Client: My target is a GNAT family acetyltransferase from Bacillota, and I have a nanobody designed against it.

The target sequence is: MNIQQWNTSLLAHESFVAVEGNKIVGFGDIDKTGYLDRLYVHKDAQGKGIATALCEKLENAVATTEIVTHASITAKPFFEKRGYVMLKEQQVFRKGIALTNYIMEKKK

The starting nanobody is: DVQLQESGGGLVQAGGSLRLSCAASGSVDNFFMMGWWRQAPGKEREFVARIVVLDSTALADSVKGRFTISIDSAENTLALQMNRLKPEDTAVYYCFAKDDDEYWGQGTQVTVSS

Backbone model:
């Protein structure tokens, strides 16, 4: 772990959690560059609009007009519904396997 | 590991221009994102500009219309063109780059005199 990168990453992010009762069921973060880095919803809580609610908070937490993210094939339709457009399809290699992801952007 | 080195800082009168460059030890095309942050004395480091692809840039509101960010693949550098500089632009300017990890340069001083 690079100590310099850890401190910068921690200081640069705005984070939100979604809670049902006392249980965290979703999480997202965005940095000041307008990069939506993580969006996670527990499998047992999917289909309840949690990802939408987190994205509303994340997108409103930064001043940039442009929001960018990486989307998996599975997540791409969700981001398209929210007004993101694909900028680039790319392949990343993990343990010798090519995985497709998409750089996507929303202009607020 | 990735090494980032800024250059092009200096002293300039208000209204003037500077061009900052950031040289990377690897190819600049290998990063998902590159950008610039700055830090004035006594203040927190603040976002200035980032570039993801040639036509996907974001700039802080305080520098929109005055600064331009670009990648020069032939020179293997990230650049920040700073025009119509103001005293409040005085800061140490840091290059950053991101793939799975985040990398930072050592910074270059920009001083804008009135």
């Amino acid at each position: 772990m690079n100590i310099q990168q850890w401190n910068t990453s921690l200081l640069a992010h705005e984070s939100f959690v979604a809670v049902e009762g006392n249980k965290i069921v979703g999480f997202g973060d965005i940095d000041k560059t307008g990069y939506l880095d993580r969006l996670y919803v527990h499998k047992d809580a999917q289909g309840k609009g949690i990802a939408t609610a987190l994205c509303e908070k994340l997108e409103n937490a930064v001043a940039t007009t442009e929001i960018v993210t990486h989307a998996s094939i599975t997540a791409k339709p969700f981001f398209e519904k929210r007004g993101y457009v694909m900028l680039k399809e790319q392949q990343v290699f993990r343990k010798g396997i090519a995985l497709t992801n998409y750089i996507m952007e929303k202009k607020k | 590991d990735v090494q980032l080195q800024e250059s092009g800082g200096g002293l300039v009168q208000a209204g003037g221009s500077l061009r900052l460059s950031c040289a990377a030890s690897g190819s600049v095309d290998n990063f998902f994102m590159m950008g610039w942050w700055r830090q004035a004395p006594g203040k927190e480091r603040e976002f200035v500009a980032r570039i993801v692809v040639l036509d996907s840039t974001a700039l802080a509101d305080s520098v929109k219309g005055r600064f331009t960010i670009s990648i020069d693949s032939a020179e293997n550098t990230l650049a920040l063109q700073m025009n119509r500089l103001k005293p409040e632009d005085t800061a140490v300017y840091y290059c950053f780059a991101k793939d799975d990890d985040e990398y930072w340069g050592q910074g270059t001083q920009v001083t804008v005199s009135s």

Where does the nanobody sit?

Consultant: On a patch of target strands and loops that includes T33, Y35, V68, H70 and I103, along with acidic D31, E66 and E105. Every structure and effect we discuss is predicted, not measured. Numbering runs sequentially along each chain and follows no antibody scheme.

In the binder's CDR1, F32 rests against target Y35, H70 and I103, and M33 against target T33 and Y35. In CDR2, R50 hydrogen-bonds to the target backbone at T33 and E66, and S56 bonds to target E105. In CDR3, K98 lies against target Y35, while D100 forms a salt bridge with target R94. Binder W37, F47 and F96 gather around target T33.

Client: What does D100→Q do in CDR3?

Consultant: Predicted affinity falls sharply. Glutamine lacks the charge that pairs with target R94, which may contribute, but the variant has no reliable placement on the target, so its contacts are unknown.

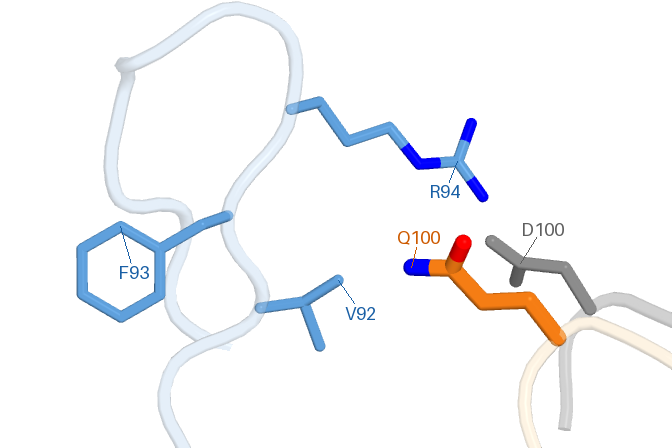
Binder D100→Q beside target V92, F93 and R94, with the old side chain gray, the new one orange and target residues blue. These views use one predicted model apiece and draw its polar contacts as dashes; some don't hold up in repeat predictions, and the text doesn't count them.

Client: How about M33→T + E102→Y?

Consultant: The pair comes out far behind in the prediction, with no dependable pose. Threonine shortens the CDR1 side chain that reaches target T33 and Y35, while tyrosine adds bulk where CDR3 only grazes target H13. Either mutation could be responsible.

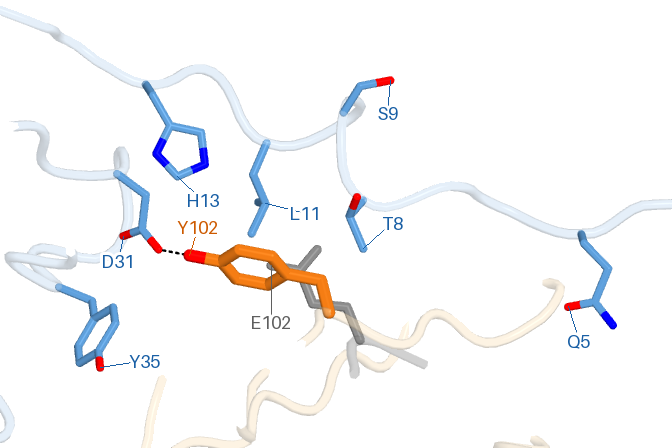
Binder E102→Y with target L11, H13, D31 and Y35 among the surrounding residues.

Client: And S56→P + Y103→L?

Consultant: Computed binding goes down steeply, and the pose is uncertain. Proline removes the hydroxyl that bonds to target E105 and constrains the CDR2 backbone. Binder Y103 has no lasting target contact, so proline is the likelier cause, though the pair cannot establish that.

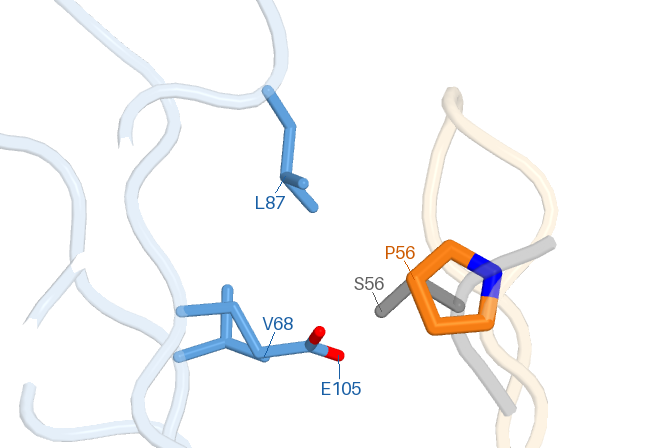
Binder S56→P near target V68, L87 and E105.

Client: What happens with K98→R alone?

Consultant: It ranks far worse. Arginine keeps the positive charge of the lysine lying against target Y35, but ends in a broader, flatter group. With no trustworthy pose, contacts cannot explain the drop, and the starting sequence remains the working design.

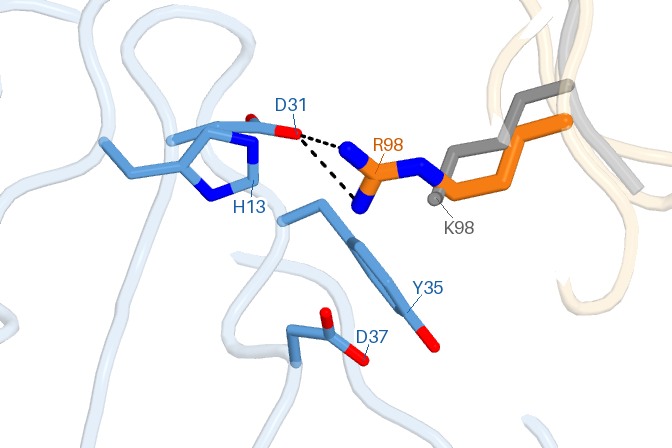
Binder K98→R among target H13, D31, Y35 and D37.

Client: What about D55→S in CDR2?

Consultant: Predicted affinity rises, and this becomes the working design. Neither side chain touches the target consistently, and binder V52 loses its contact with target I103, so the contacts do not explain the gain. Shedding negative charge near a partly acidic site is one possibility.

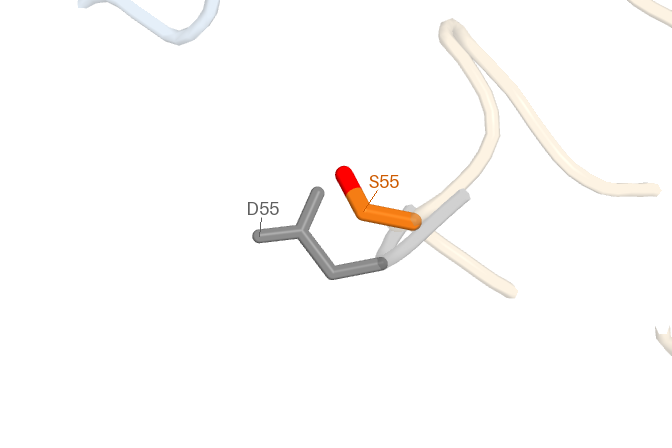
Binder D55→S, with no target residue near enough to draw.

Client: On that background, how does F32→W + K98→R fare?

Consultant: It ranks about level and is not kept. Binder R98 gains a salt bridge to target D31, and binder R50 gains one to target E105. However, binder W32 covers target Y35 and H70 without I103, and binder M33 and R50 give up some contacts. Gains and losses may cancel.

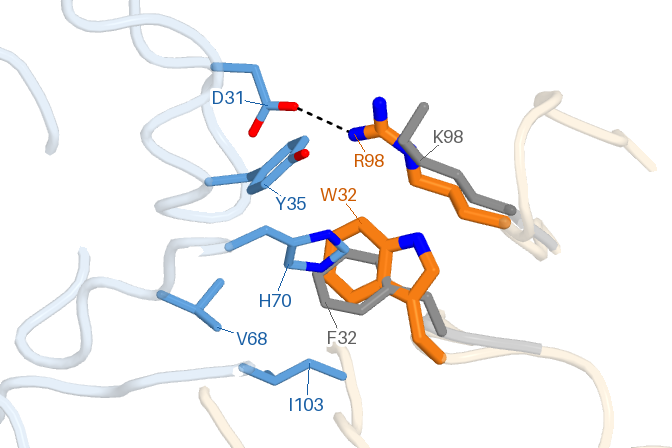
Binder F32→W + K98→R with target D31, Y35, V68, H70 and I103.

Client: And K98→R + D100→Q?

Consultant: Computed binding goes down. The arginine stays against target Y35 and pairs with target D31 and D37, but the glutamine finds nothing to replace the bridge to target R94. Binder K64 also loses a hydrogen bond to target T65. New salt bridges do not guarantee a better prediction.

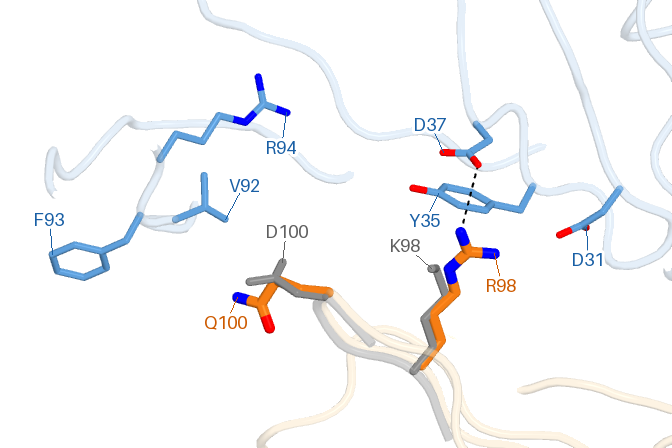
Binder K98→R + D100→Q with target D31, Y35, D37 and R94.

Client: What does F32→W + D100→Q give?

Consultant: A large fall in predicted affinity. Tryptophan keeps the phenylalanine's partners, but glutamine merely brushes target V92 instead of pairing with target R94. Binder R50 also leaves target V68, and binder A58 leaves target T64. Given its showing alone, I suspect the glutamine.

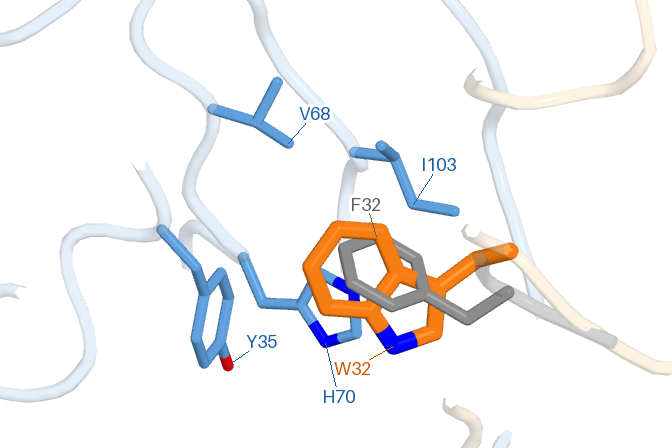
Binder F32→W against target Y35, V68, H70 and I103.

Client: How about F32→Y + K98→V?

Consultant: That variant ranks far worse and cannot be placed with confidence. Both original side chains lean on target Y35. Adding a hydroxyl to one while shortening and neutralizing the other may disturb that shared patch, but their effects cannot be separated.

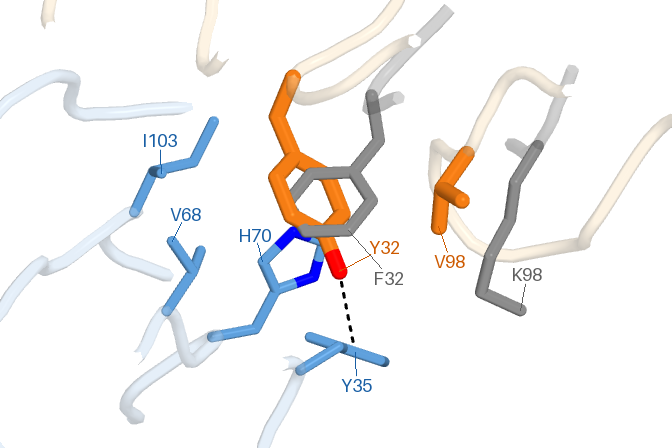
Binder F32→Y + K98→V near target Y35, V68, H70 and I103.

Client: What about F32→W + L54→Q?

Consultant: It comes out ahead in the prediction, so both mutations join D55→S in the working design. Binder W32 lies on target Y35, H70 and I103, while CDR2 position 54 has no stable target contact before or after. Binder M33 and R50 actually lose some contacts. The larger ring may cover its patch better, or glutamine may suit an exposed spot better than leucine; neither earns the credit alone.

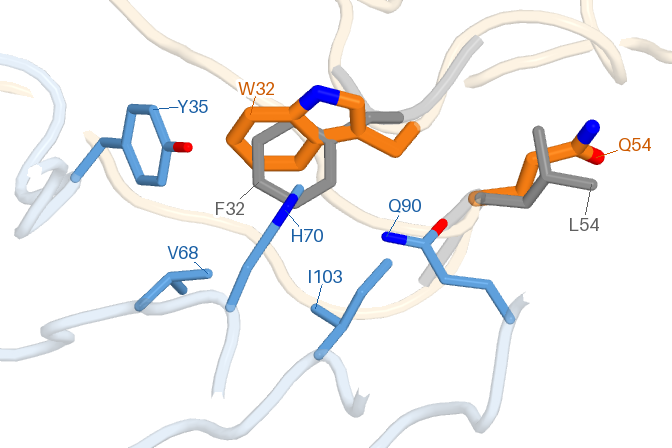
Binder F32→W + L54→Q with target Y35, H70, Q90 and I103.

Client: From there, what does A58→I + D100→V do?

Consultant: Computed binding goes far down, leaving no reliable pose. The small CDR2 alanine fits against target T64 and E66, where isoleucine might crowd, and valine cannot form the bridge to target R94. Either could matter.

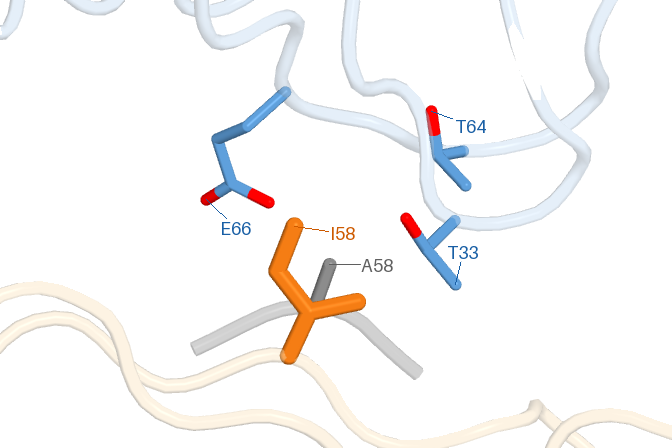
Binder A58→I beside target T33, T64 and E66.

Client: And K98→R alone on this working design?

Consultant: Predicted affinity is essentially unchanged, so lysine stays. Arginine trades contact with target Y35 for a salt bridge to target D31, apparently an even exchange. The same mutation is very costly in the starting sequence, so its effect depends on the background.

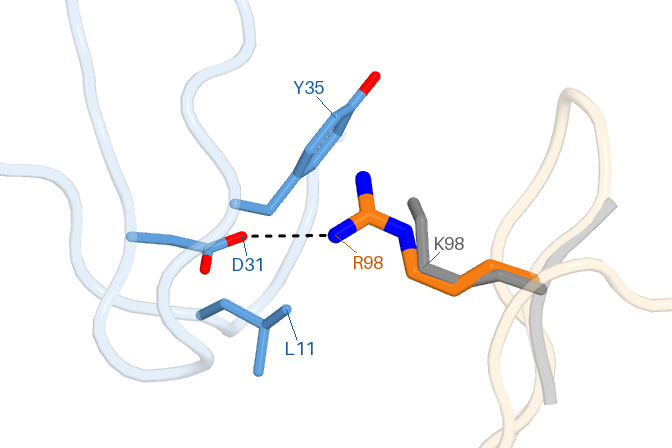
Binder K98→R near target L11, D31 and Y35.

Client: What happens with W32→I?

Consultant: It ranks far worse. Isoleucine still touches target Y35 and H70 but misses I103, and a new bridge from binder K98 to target D37 does not compensate. This single mutation suggests that the patch prefers a broad aromatic face to a smaller, branched hydrophobe.

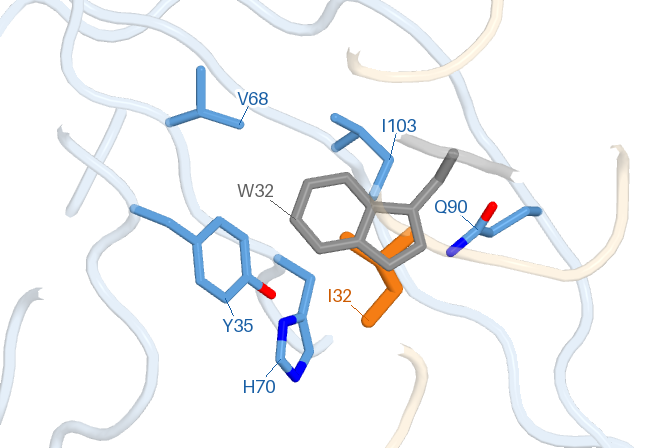
Binder W32→I with target Y35, V68, H70 and I103.

Client: How does R50→V + S56→Y fare?

Consultant: Predicted affinity falls heavily, and no convincing pose emerges. Valine cannot reproduce the arginine's hydrogen bond to the backbone of target T33, and tyrosine is probably too long to mimic serine at target E105. Both CDR2 contacts are altered at once, so blame stays unassigned.

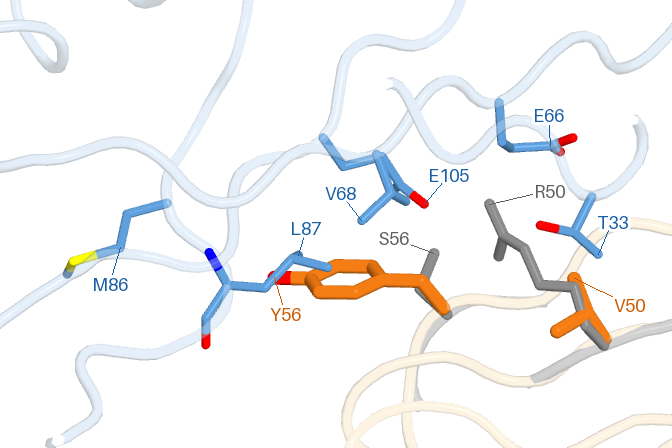
Binder R50→V + S56→Y laid onto the earlier design's pose, with target T33, E66, V68 and E105.

Client: And S56→D + E102→Y?

Consultant: This lands far behind in the prediction, without a settled pose. Aspartate puts a negative charge where serine bonds to target E105, so repulsion is plausible. Binder E102 only skims target L11, but its replacement also appears in an earlier poor variant and cannot be cleared.

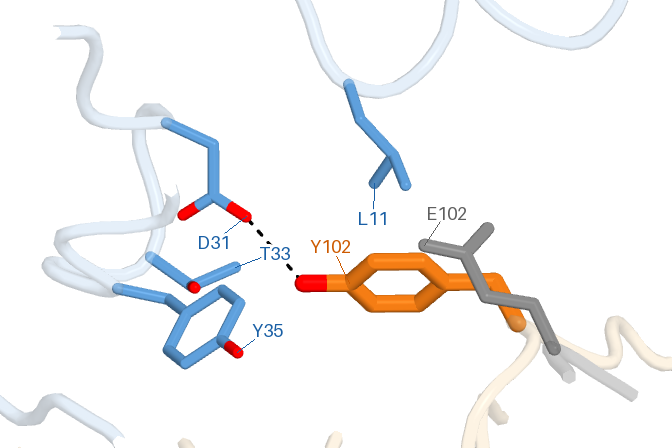
Binder E102→Y near target L11, D31, T33 and Y35.

Client: What about V53→N + K98→R?

Consultant: Computed binding goes down sharply. In CDR2, valine nestles against target L87 and K88, whereas asparagine keeps only K88. The arginine bridges to target D31 and retains target Y35. Since K98→R alone is neutral here, the loss of hydrophobic contact at binder position 53 is the likely cause.

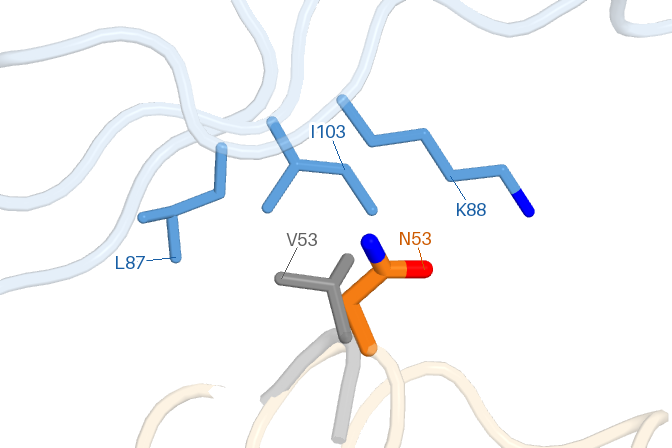
Binder V53→N beside target L87, K88 and I103.

Client: What does V53→D + T57→R give?

Consultant: It ranks worse. Aspartate leaves target L87 and K88 to hydrogen-bond with target H70 and touch I103. Binder position 57 stays marginal, grazing target E66 and now E105, while contacts shift elsewhere, including binder K98 leaving target Y35. This fits a preference for valine at 53 without isolating it.

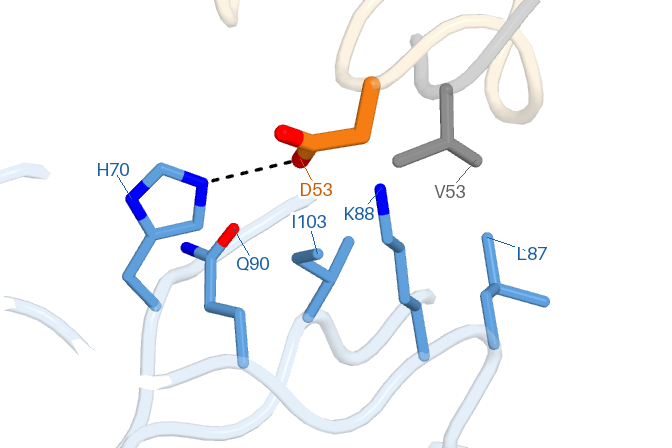
Binder V53→D among target H70, L87, K88 and I103.

Client: How about K98→R + D100→S?

Consultant: Predicted affinity rises, and both mutations enter the working design. Binder R98 exchanges contact with target Y35 for a salt bridge to target D31 and a hydrogen bond to target T33. Binder R50 gains a bridge to target E105. The serine has no persistent contact, so the bridge to target R94 is dispensable here. As arginine alone is neutral, serine seems to help in its company, perhaps by letting CDR3 settle differently.

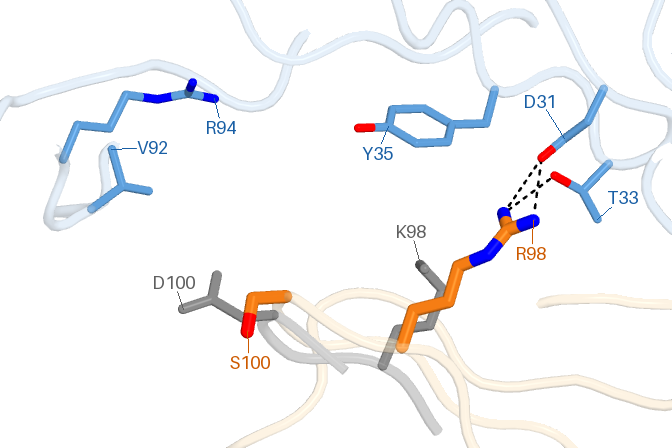
Binder K98→R + D100→S with target D31, T33, Y35, V92 and R94.

Client: And S56→L + R98→K?

Consultant: It comes out far behind in the prediction, with its placement unresolved. Leucine's side chain cannot hydrogen-bond to target E105, and lysine may be unable to engage target D31 and T33 together as arginine does. Neither mutation is kept.

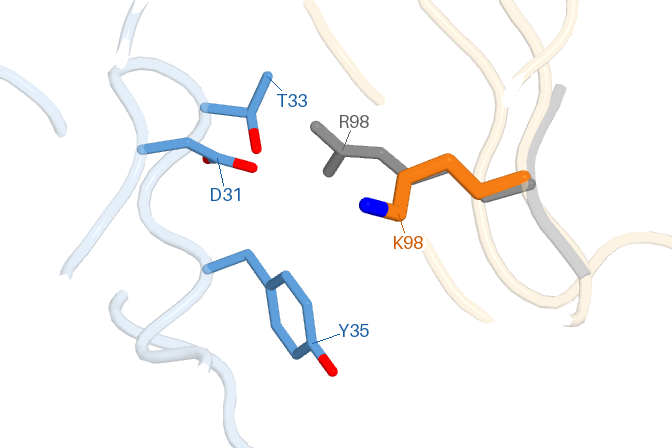
Binder R98→K near target D31, T33 and Y35.

Client: Which design is best overall?

Consultant: The one carrying F32→W + L54→Q + D55→S + K98→R + D100→S. It ranks far better than the start, and its interface is predicted with confidence.

Its sequence is: DVQLQESGGGLVQAGGSLRLSCAASGSVDNFWMMGWWRQAPGKEREFVARIVVQSSTALADSVKGRFTISIDSAENTLALQMNRLKPEDTAVYYCFARDSDEYWGQGTQVTVSS

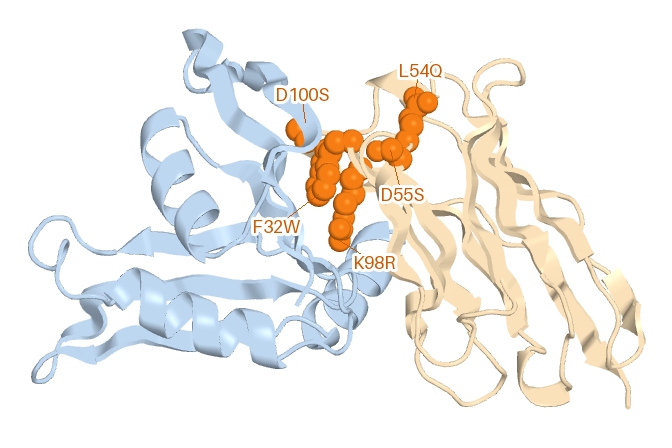
The whole final complex, with the target pale blue, the binder pale orange and side chains that differ from the start as orange spheres.

Client: So what does this target want from a binder?

Consultant: The predictions favor a large aromatic at binder position 32, spread over target Y35, V68, H70 and I103, and a compact hydrophobe at 53 against target L87 and K88. For the target's acidic residues, they favor binder S56 and R50 at E105, and binder R98, accompanied by S100, at D31. Both arginines also hydrogen-bond to target T33, which is enclosed by binder M33, W37, F47 and F96, though none of those four is tested alone. Neutral polar side chains suit binder positions 54 and 55, which make no steady contact.

On the binder, the predictions argue against isoleucine at 32, asparagine or aspartate at 53, and glutamine at 100. Replacing M33, R50, S56, A58 or E102 also looks risky, although that evidence comes only from paired mutations. Judge each salt bridge in its context, since gaining one need not raise predicted affinity and losing one need not lower it.